# A helical minibinder against an Ssb-like OB fold

A phenylalanine stands out at the end of one strand of this target, offering an aromatic surface right beside a loop that begins with an arginine and a glutamate. The target is a single-stranded DNA binding protein with an Ssb-like OB fold, from the TACK group of archaea, and the binder is a three-helix miniprotein of 87 residues. All structures and outcomes described here are computed predictions that have not been checked by experiment.

Target sequence: MKINELKSGMRRIECQGKIIDIGEVRDVMTKFGETSRVATATLEDESGTIKLSLWNETIDNVKVNDTVKIENGYVTSFREEVQLNSGRYGKLTVIE

Starting binder sequence: HLSKKDRRILRKINRIFDREMKIIMRLIKKLRKNFSARLAQTILNAARSLERTIERKSKTLSKAGKRIADQLLYQVEIAKGQVFDLQ

In silico complex, binder last:
């Protein structure tokens, strides 16, 4: 799918684009015993841009200017912005 | 540092978060034992409702206060991810 077609609530998304920015890494420690790291990247294709949430080791595996493919992704809202996620069982693959 | 107003608002937000996340996590545990599309959607609706409540109540917080509220929003996003991962 093209980025401009992505709407909050969509799931099982296949999307491809270029990482044009990666924001600061933030630590999240839940009150329920789970720890995670998150960074918000910006993903770009010919149709536009979307915020992409990178979780845990995925943060370490991508860099600015990488072309990535997301499989089985899902789209949520965060602070009124549309966010694309790959999830734990979705895949984010660097295809260069 | 946080103002008296920020601390009061965050205290309300934390109380709501603790109550609703406990319910959400219990339902996720139930979903792991026996997946149901209906239950999954119920959990996602509850999580979005919690996010909207935190977002609304955090509007007047300082930048420092909003960063604290964002940590709670990220925790809700983690819970939502667990639901998506089971589908």
């Amino acid at each position: 799918m093209k980025i401009n077609e992505l709407k909050s609530g969509m799931r099982r998304i296949e999307c491809q684009g270029k990482i044009i920015d990666i924001g600061e890494v933030r630590d999240v420690m839940t009150k329920f015993g789970e720890t995670s790291r998150v960074a918000t990247a910006t993903l770009e294709d010919e149709s536009g841009t979307i915020k992409l949430s990178l979780w845990n080791e995925t943060i370490d595996n991508v860099k600015v200017n990488d072309t990535v493919k997301i499989e089985n992704g899902y789209v949520t809202s965060f602070r009124e912005e549309v966010q694309l996620n790959s999830g734990r069982y979705g895949k984010l693959t660097v295809i260069e | 540092h946080l103002s008296k107003k920020d601390r009061r608002i965050l205290r309300k937000i934390n109380r709501i978060f603790d109550r609703e996340m406990k319910i959400i996590m219990r339902l996720i545990k139930k979903l792991r034992k026996n997946f149901s599309a209906r239950l999954a959607q119920t959990i996602l609706n509850a999580a979005r409702s919690l996010e909207r409540t935190i977002e609304r109540k955090s509007k007047t917080l300082s930048k420092a206060g909003k960063r604290i509220a964002d940590q709670l929003l990220y925790q809700v996003e983690i819970a939502k991810g667990q639901v998506f991962d089971l589908q």

Binder helix 3 lies across the target's strands, where its Leu73, Tyr74 and Ile78 cover a hydrophobic patch formed by target Val28, Val38, Trp55 and that phenylalanine, Phe78. Helix 2 reaches target Arg79, and helix 1 meets the loop carrying target Lys31 and Phe32. Each variant is compared with the reference, meaning the best design so far, which at first is the starting binder.

## The interface edges and the face of helix 3

The first variant combines Arg67His and Gln82Asn, both in helix 3, and the modelled interaction stays about the same. Binder Arg67 forms a salt bridge with target Glu24 but also sits near the like charge of target Arg26. Histidine hydrogen bonds to Arg26 instead, so an attraction and a repulsion may be disappearing together. At binder position 82, a hydrogen bond to target Glu34 gives way to a faint contact with target Arg88. Neither mutation is kept.

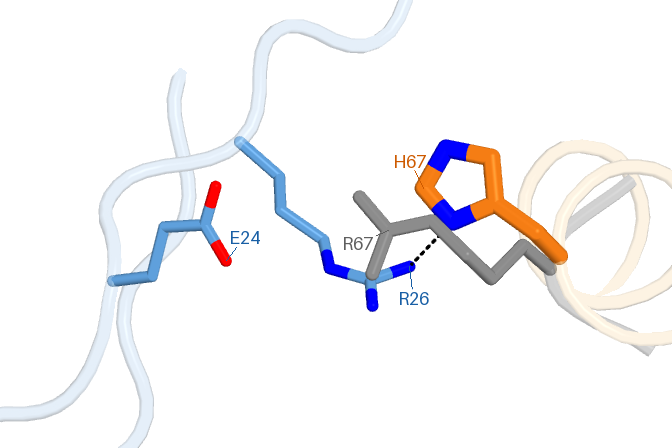
Binder Arg67His beside target Glu24 and Arg26, with the old side chain in gray, the new one in orange and the target's residues in blue. The close-ups each come from a single predicted structure, whose polar contacts are dashed; the text counts only contacts that most of the models share.

Met21Ala in helix 1, together with Gln87Tyr at the binder's C-terminus, is predicted to be harmless. Alanine gives up the methionine's packing against target Phe32, and tyrosine rests on target Arg11 where glutamine makes a hydrogen bond. Binder Lys80 also picks up a hydrogen bond to the backbone of target Ser77. With no net gain, the reference stands.

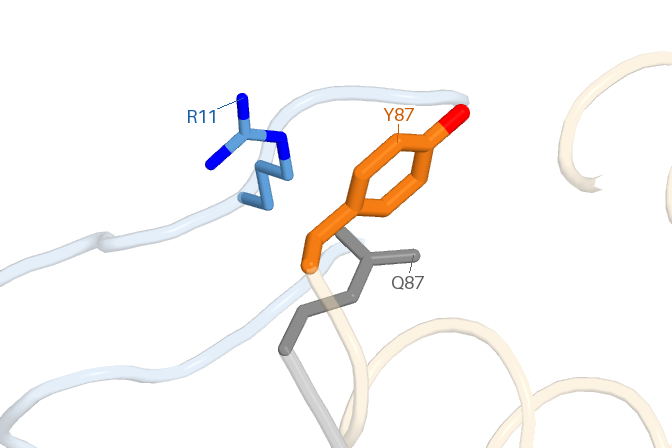
Binder Gln87Tyr next to target Arg11.

With Gly81Val in helix 3, the modelled interaction gets weaker. The glycine only grazes target Tyr74, and the valine variant cannot be placed reliably on the target. A plausible reading is that the helix passes too close to the target here to admit a branched side chain.

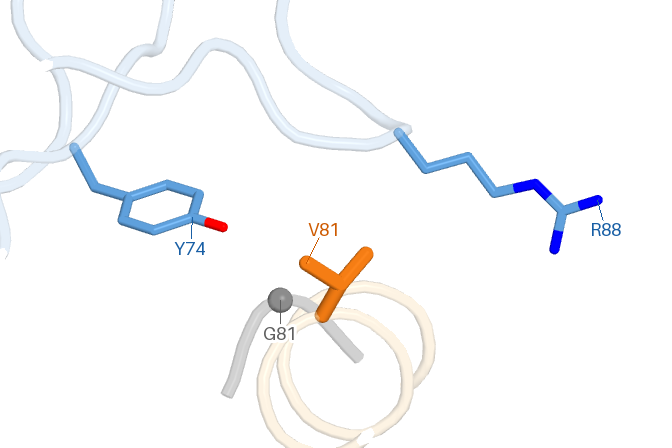
Binder Gly81Val with target Tyr74 and Arg88.

Gln71Tyr, earlier in the same helix, is strongly disfavored by the calculation. The glutamine hydrogen bonds to the backbone of target Asp27. No dependable complex emerges for the tyrosine, so it is only an inference that its large, rigid ring crowds this strand.

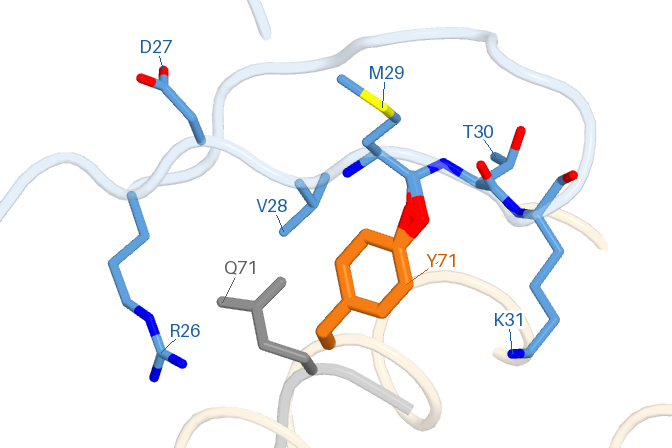
Binder Gln71Tyr along the target segment from Arg26 to Lys31.

## Polar contacts at target Arg79 and Asp27

For Glu55Lys in helix 2, the predicted effect is strongly negative. The glutamate lies against target Arg79 and hydrogen bonds to its backbone. The variant's binding geometry is uncertain, but bringing a positive charge up to that arginine is a likely source of repulsion.

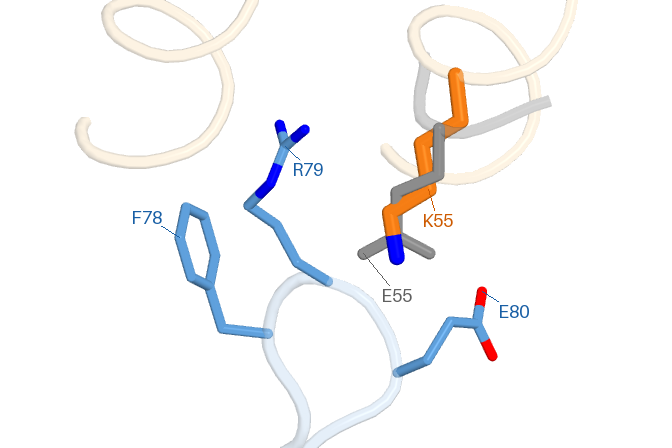
Binder Glu55Lys near target Phe78, Arg79 and Glu80.

The Asp70His variant is expected to be a weaker binder. From helix 3, Asp70 forms a salt bridge with target Arg79, which a mostly neutral histidine would be unlikely to replace. That explanation rests on chemistry, since the model does not settle on a bound arrangement.

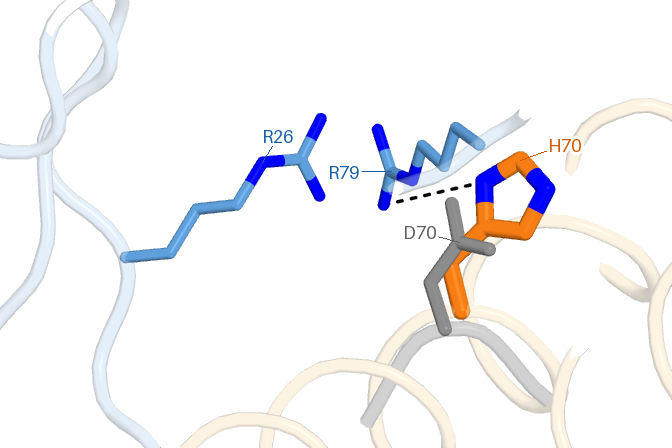
Binder Asp70His with target Arg26 and Arg79.

Pairing Asn14Leu in helix 1 with Gln71Ile in helix 3 is predicted to be harmful. Each mutation replaces a hydrogen-bonding amide with a hydrocarbon: binder Asn14 bonds to target Lys31, and binder Gln71 to the backbone of target Asp27. The new contacts cannot be read with confidence, and the loss cannot be assigned to either mutation alone.

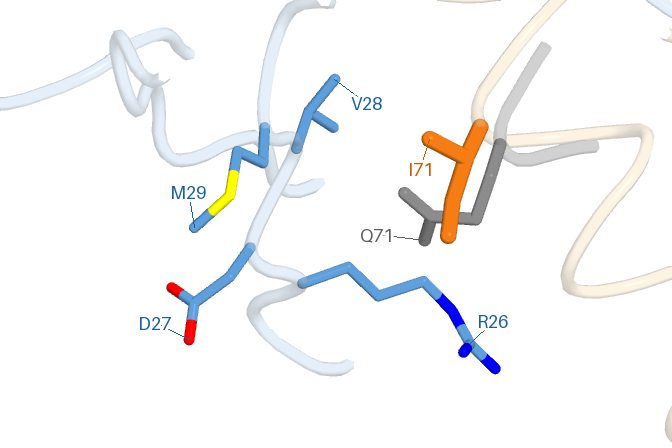
Binder Gln71Ile beside target Arg26, Asp27, Val28 and Met29.

When Asp70Ser and Lys80Leu are made together in helix 3, the modelled interaction gets much weaker. Serine lacks the charge for the salt bridge to target Arg79, while leucine replaces a lysine that rests on target Thr76. No trustworthy placement is found. The result agrees with Asp70His in suggesting that the acid matters, although the leucine may add to the cost. The starting binder remains the reference.

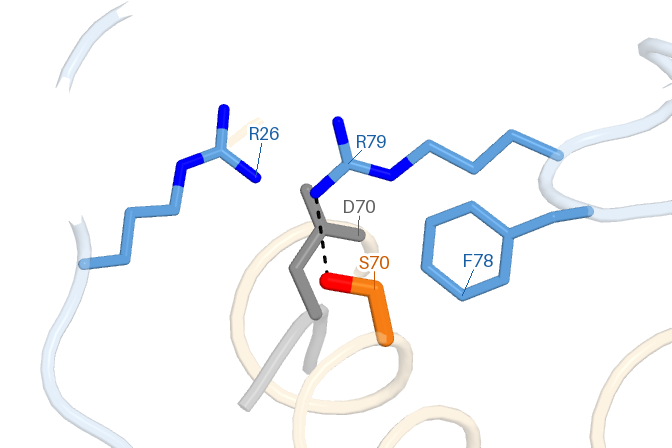
Binder Asp70Ser with target Arg26, Phe78 and Arg79.

## The loops around the site

Gln82Asn on its own has a neutral predicted effect. The shorter amide on helix 3 exchanges a hydrogen bond to target Glu34 for one to target Arg88, while binder Asn14 loses its bond to target Lys31. These polar contacts seem easy to trade, perhaps because water competes for them. The mutation is not carried forward.

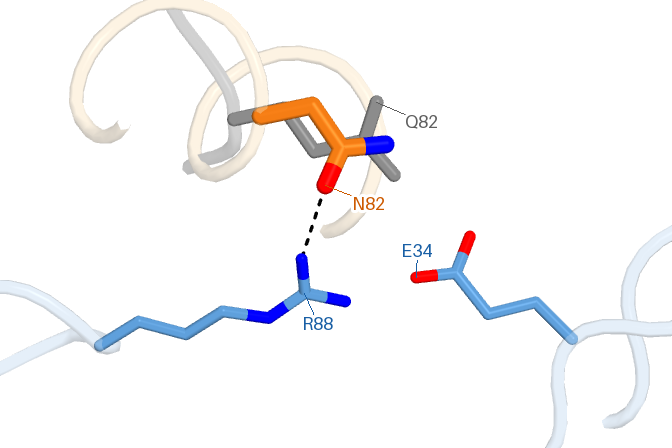
Binder Gln82Asn with target Glu34 and Arg88.

In helix 1, Phe17Gln is neither favored nor disfavored by the calculation, and it is set aside. The ring's packing against target Lys31 becomes a hydrogen bond to the same lysine, whose long chain and charged tip can accept either kind of partner. Binder Asn14 and Gln75 lose their hydrogen bonds to that residue, at no evident net cost.

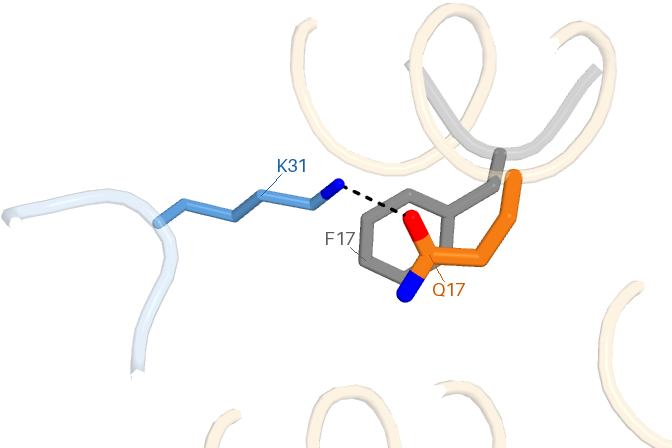
Binder Phe17Gln next to target Lys31.

Ser58His in helix 2 leaves the modelled interaction essentially unchanged. Serine hydrogen bonds to target Arg79, whereas histidine only brushes it. Nearby, binder Glu51 settles on target Phe78, binder Glu55 forms a salt bridge with target Arg79, and binder Lys80 bonds to the backbone of target Ser77. Binder Asn14 and Gln75, however, lose their hydrogen bonds to target Lys31. The gains and losses may cancel, and serine stays.

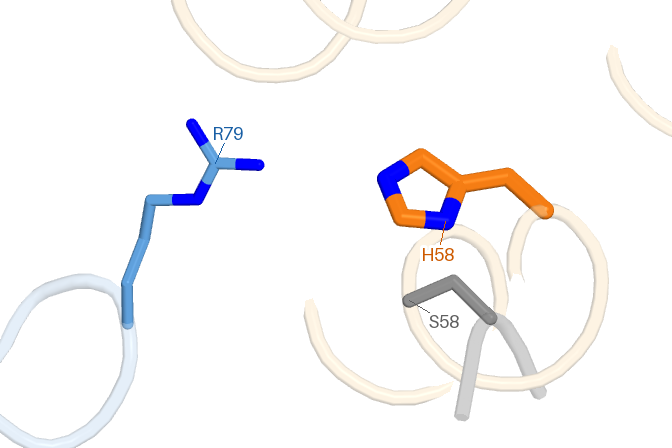
Binder Ser58His next to target Arg79.

Phe84Val, near the end of helix 3, has a negative predicted effect. The phenylalanine lies against target Arg11 and Tyr74, both good partners for an aromatic ring. Valine is probably too short to span them, though the variant's position on the target is too uncertain to confirm this.

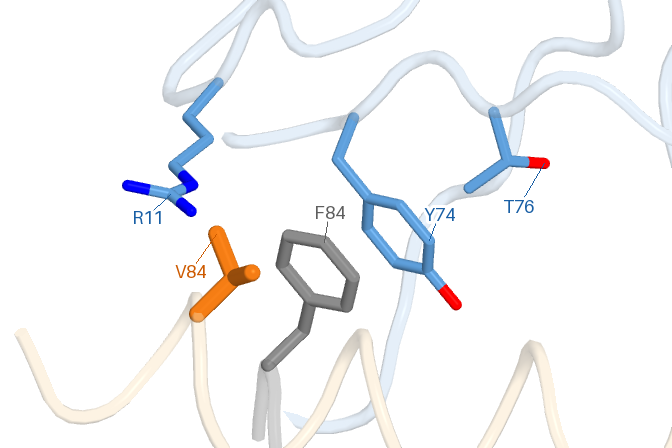
Binder Phe84Val with target Arg11, Tyr74 and Thr76.

## Helix 3 against the target strands

The Gln71Asn variant is expected to be a stronger binder, and it becomes the reference. The contacts do not explain why. Asparagine gives up the hydrogen bond to the backbone of target Asp27 and only skims that residue and target Val28, while binder Asp85 stops packing against target Arg88. Taken with the tyrosine and isoleucine variants, the result suggests that a small polar side chain fits best beside this strand.

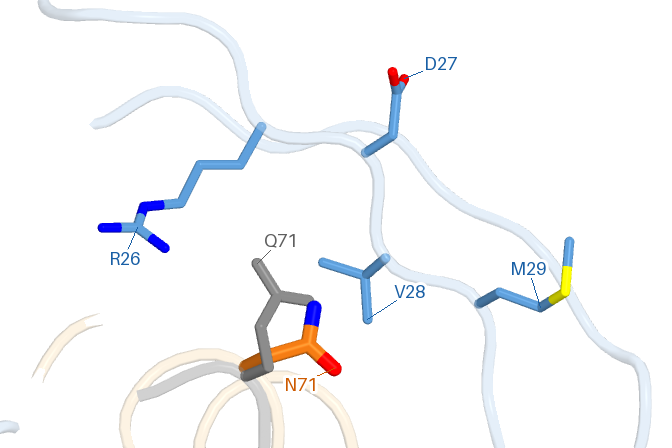
Binder Gln71Asn beside target Arg26, Asp27, Val28 and Met29.

Lys80Ser is predicted to be harmless but brings no benefit. In the new reference, binder Lys80 makes only slight contact with target Thr76, and serine has no consistent partner, so there seems to be little to lose. The reference keeps its lysine.

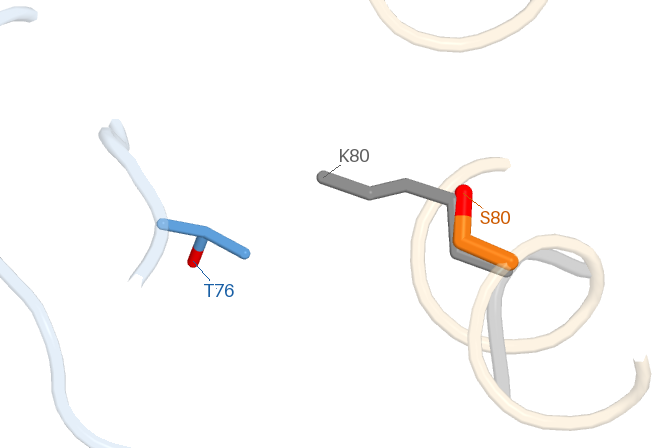
Binder Lys80Ser next to target Thr76.

## The Phe78 corner and the other aromatic patches

With Glu51Asp and Glu55Tyr together in helix 2, the modelled interaction gets much stronger. Binder Glu51 hardly reaches target Ser77, whereas Asp51 sits against target Phe78 and hydrogen bonds to the backbone of target Arg79. It takes over that backbone contact from binder position 55, where the tyrosine now lies across target Arg79 and Glu80.

The surrounding contacts shift too. Binder Arg56 gains a salt bridge to target Glu80, binder Tyr74 a hydrogen bond to target Thr40, and binder Glu77 packing against target Phe78, while binder Ser58 loses its bond to target Arg79. The short acid and broad ring may let helix 2 fit the loop more closely, but neither can be credited separately. Both join Asn71 in the reference.

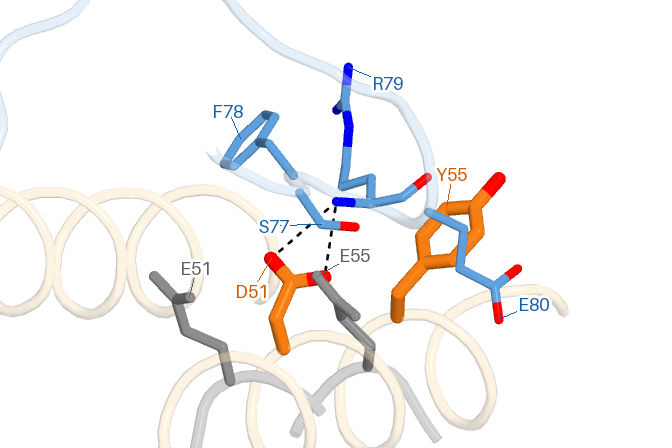
Binder Glu51Asp and Glu55Tyr with target Ser77, Phe78, Arg79 and Glu80.

Asp51Lys is predicted to be very harmful. The lysine bonds to the backbone of target Ser77, abandoning the aspartate's contacts with target Phe78 and Arg79. The salt bridge from binder Arg56 to target Glu80 disappears, as does the packing of binder Glu77 and Lys80. New hydrogen bonds from binder Gln41, Tyr55 and Ser58 to target Arg11, Glu80 and Arg79, respectively, do not compensate. A long, positive side chain appears to disturb the fit of this whole corner.

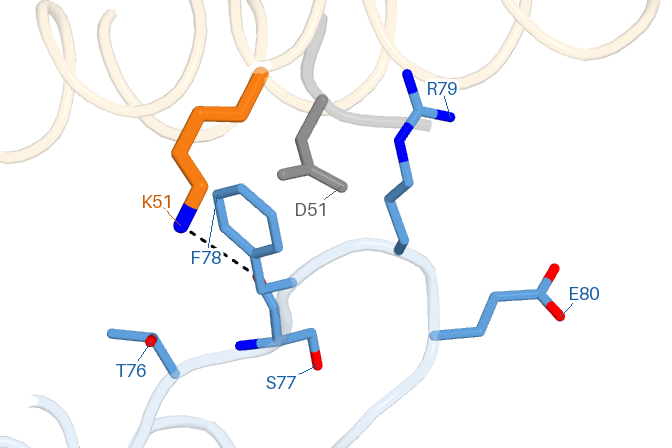
Binder Asp51Lys along the target segment from Thr76 to Glu80.

Back in helix 3, Gly81Ile is heavily disfavored by the calculation. Isoleucine presses against target Trp55 and Tyr74, where glycine scarcely meets the tyrosine, so the contacts alone would suggest a gain. As with valine, the likely problem is space: added bulk may hold the rest of the helix away from its best position.

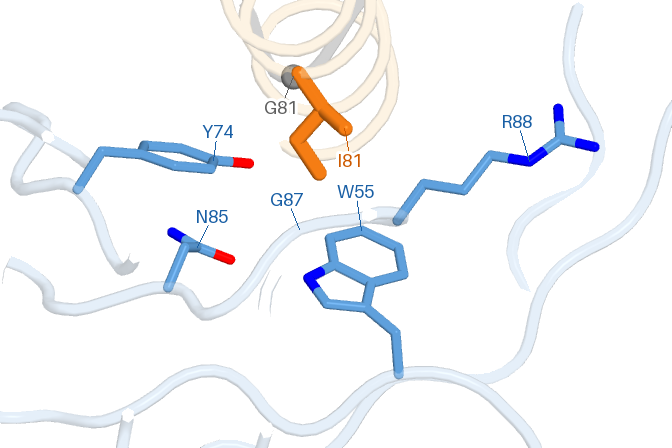
Binder Gly81Ile among target Trp55, Tyr74, Asn85, Gly87 and Arg88.

A variant carrying Asp51Phe and Arg56Lys in helix 2 is expected to be a far weaker binder. It yields no reliable complex to inspect. A phenylalanine side chain cannot reproduce the aspartate's hydrogen bond to the backbone of target Arg79, and lysine, though still positive, may not match the arginine's packing and salt bridge with target Glu80. Either mutation, or both, could be responsible.

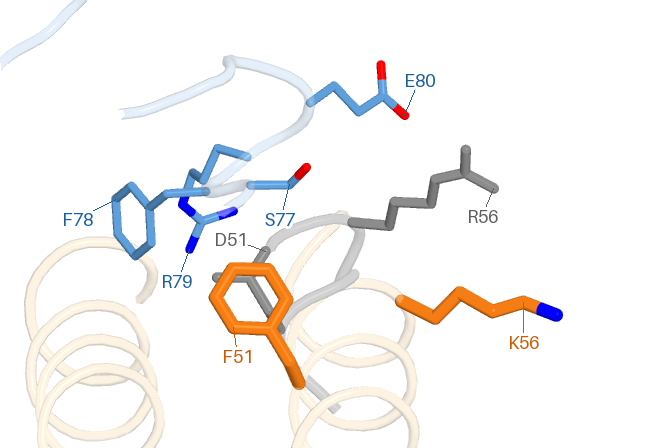
Binder Asp51Phe and Arg56Lys with target Ser77, Phe78, Arg79 and Glu80.

Met25Leu in helix 1 makes no appreciable difference to the predicted interaction. Both side chains rest against target Phe32, which suggests that either hydrophobic shape serves. The reference retains methionine.

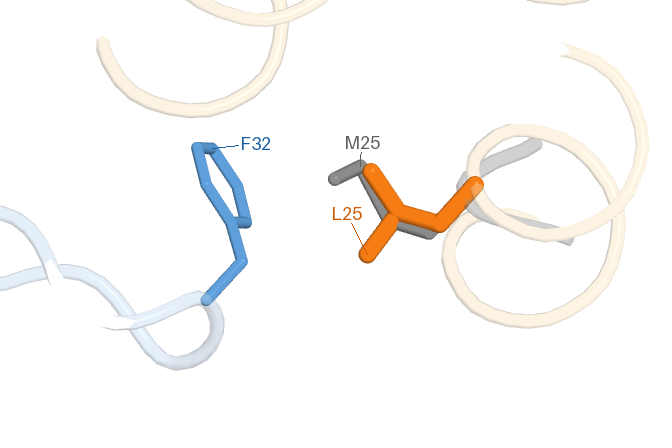
Binder Met25Leu next to target Phe32.

## The interface as a whole

The best design of the series carries Glu51Asp, Glu55Tyr and Gln71Asn. It is expected to be a much stronger binder than the start, and its interface is modelled with confidence. In this complex, binder Asn71 hydrogen bonds to target Arg26, and binder Arg48 to target Ser8.

Final binder sequence: HLSKKDRRILRKINRIFDREMKIIMRLIKKLRKNFSARLAQTILNAARSLDRTIYRKSKTLSKAGKRIADNLLYQVEIAKGQVFDLQ

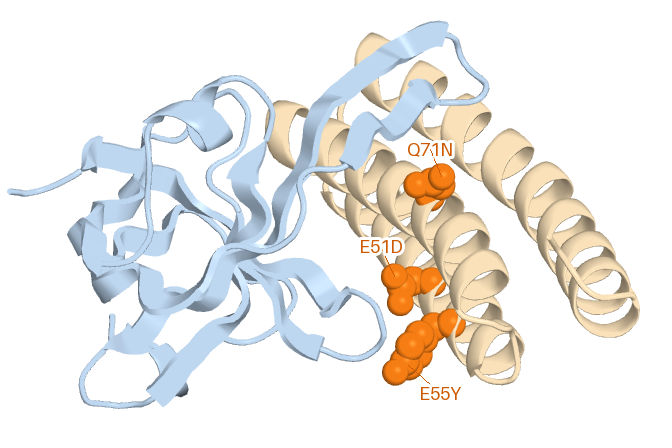
The whole final complex, with the target in pale blue, the binder in pale orange and the side chains that differ from the start as orange spheres.

The predictions favor a binder that closely surrounds target Phe78, Arg79 and Glu80. On helix 2, that means a short acid at position 51 paired with a tyrosine at 55, with Arg56 reaching the target's glutamate. On helix 3, they favor an acid at 70 to meet target Arg79, a small amide at 71, glycine at 81 and an aromatic ring at 84. Binder Leu73, Tyr74 and Ile78 cover the hydrophobic center in both the starting and final models, although no variant tests them.

The calculation is more tolerant at binder positions 17, 21, 25, 58, 67, 82 and 87, at least for the substitutions tried, and it accepts serine at 80. It disfavors lysine at binder position 51 or 55, removal of the acid at 70, a bulky ring at 71, valine at 84 and branched side chains at 81, even where they appear to add hydrophobic contact.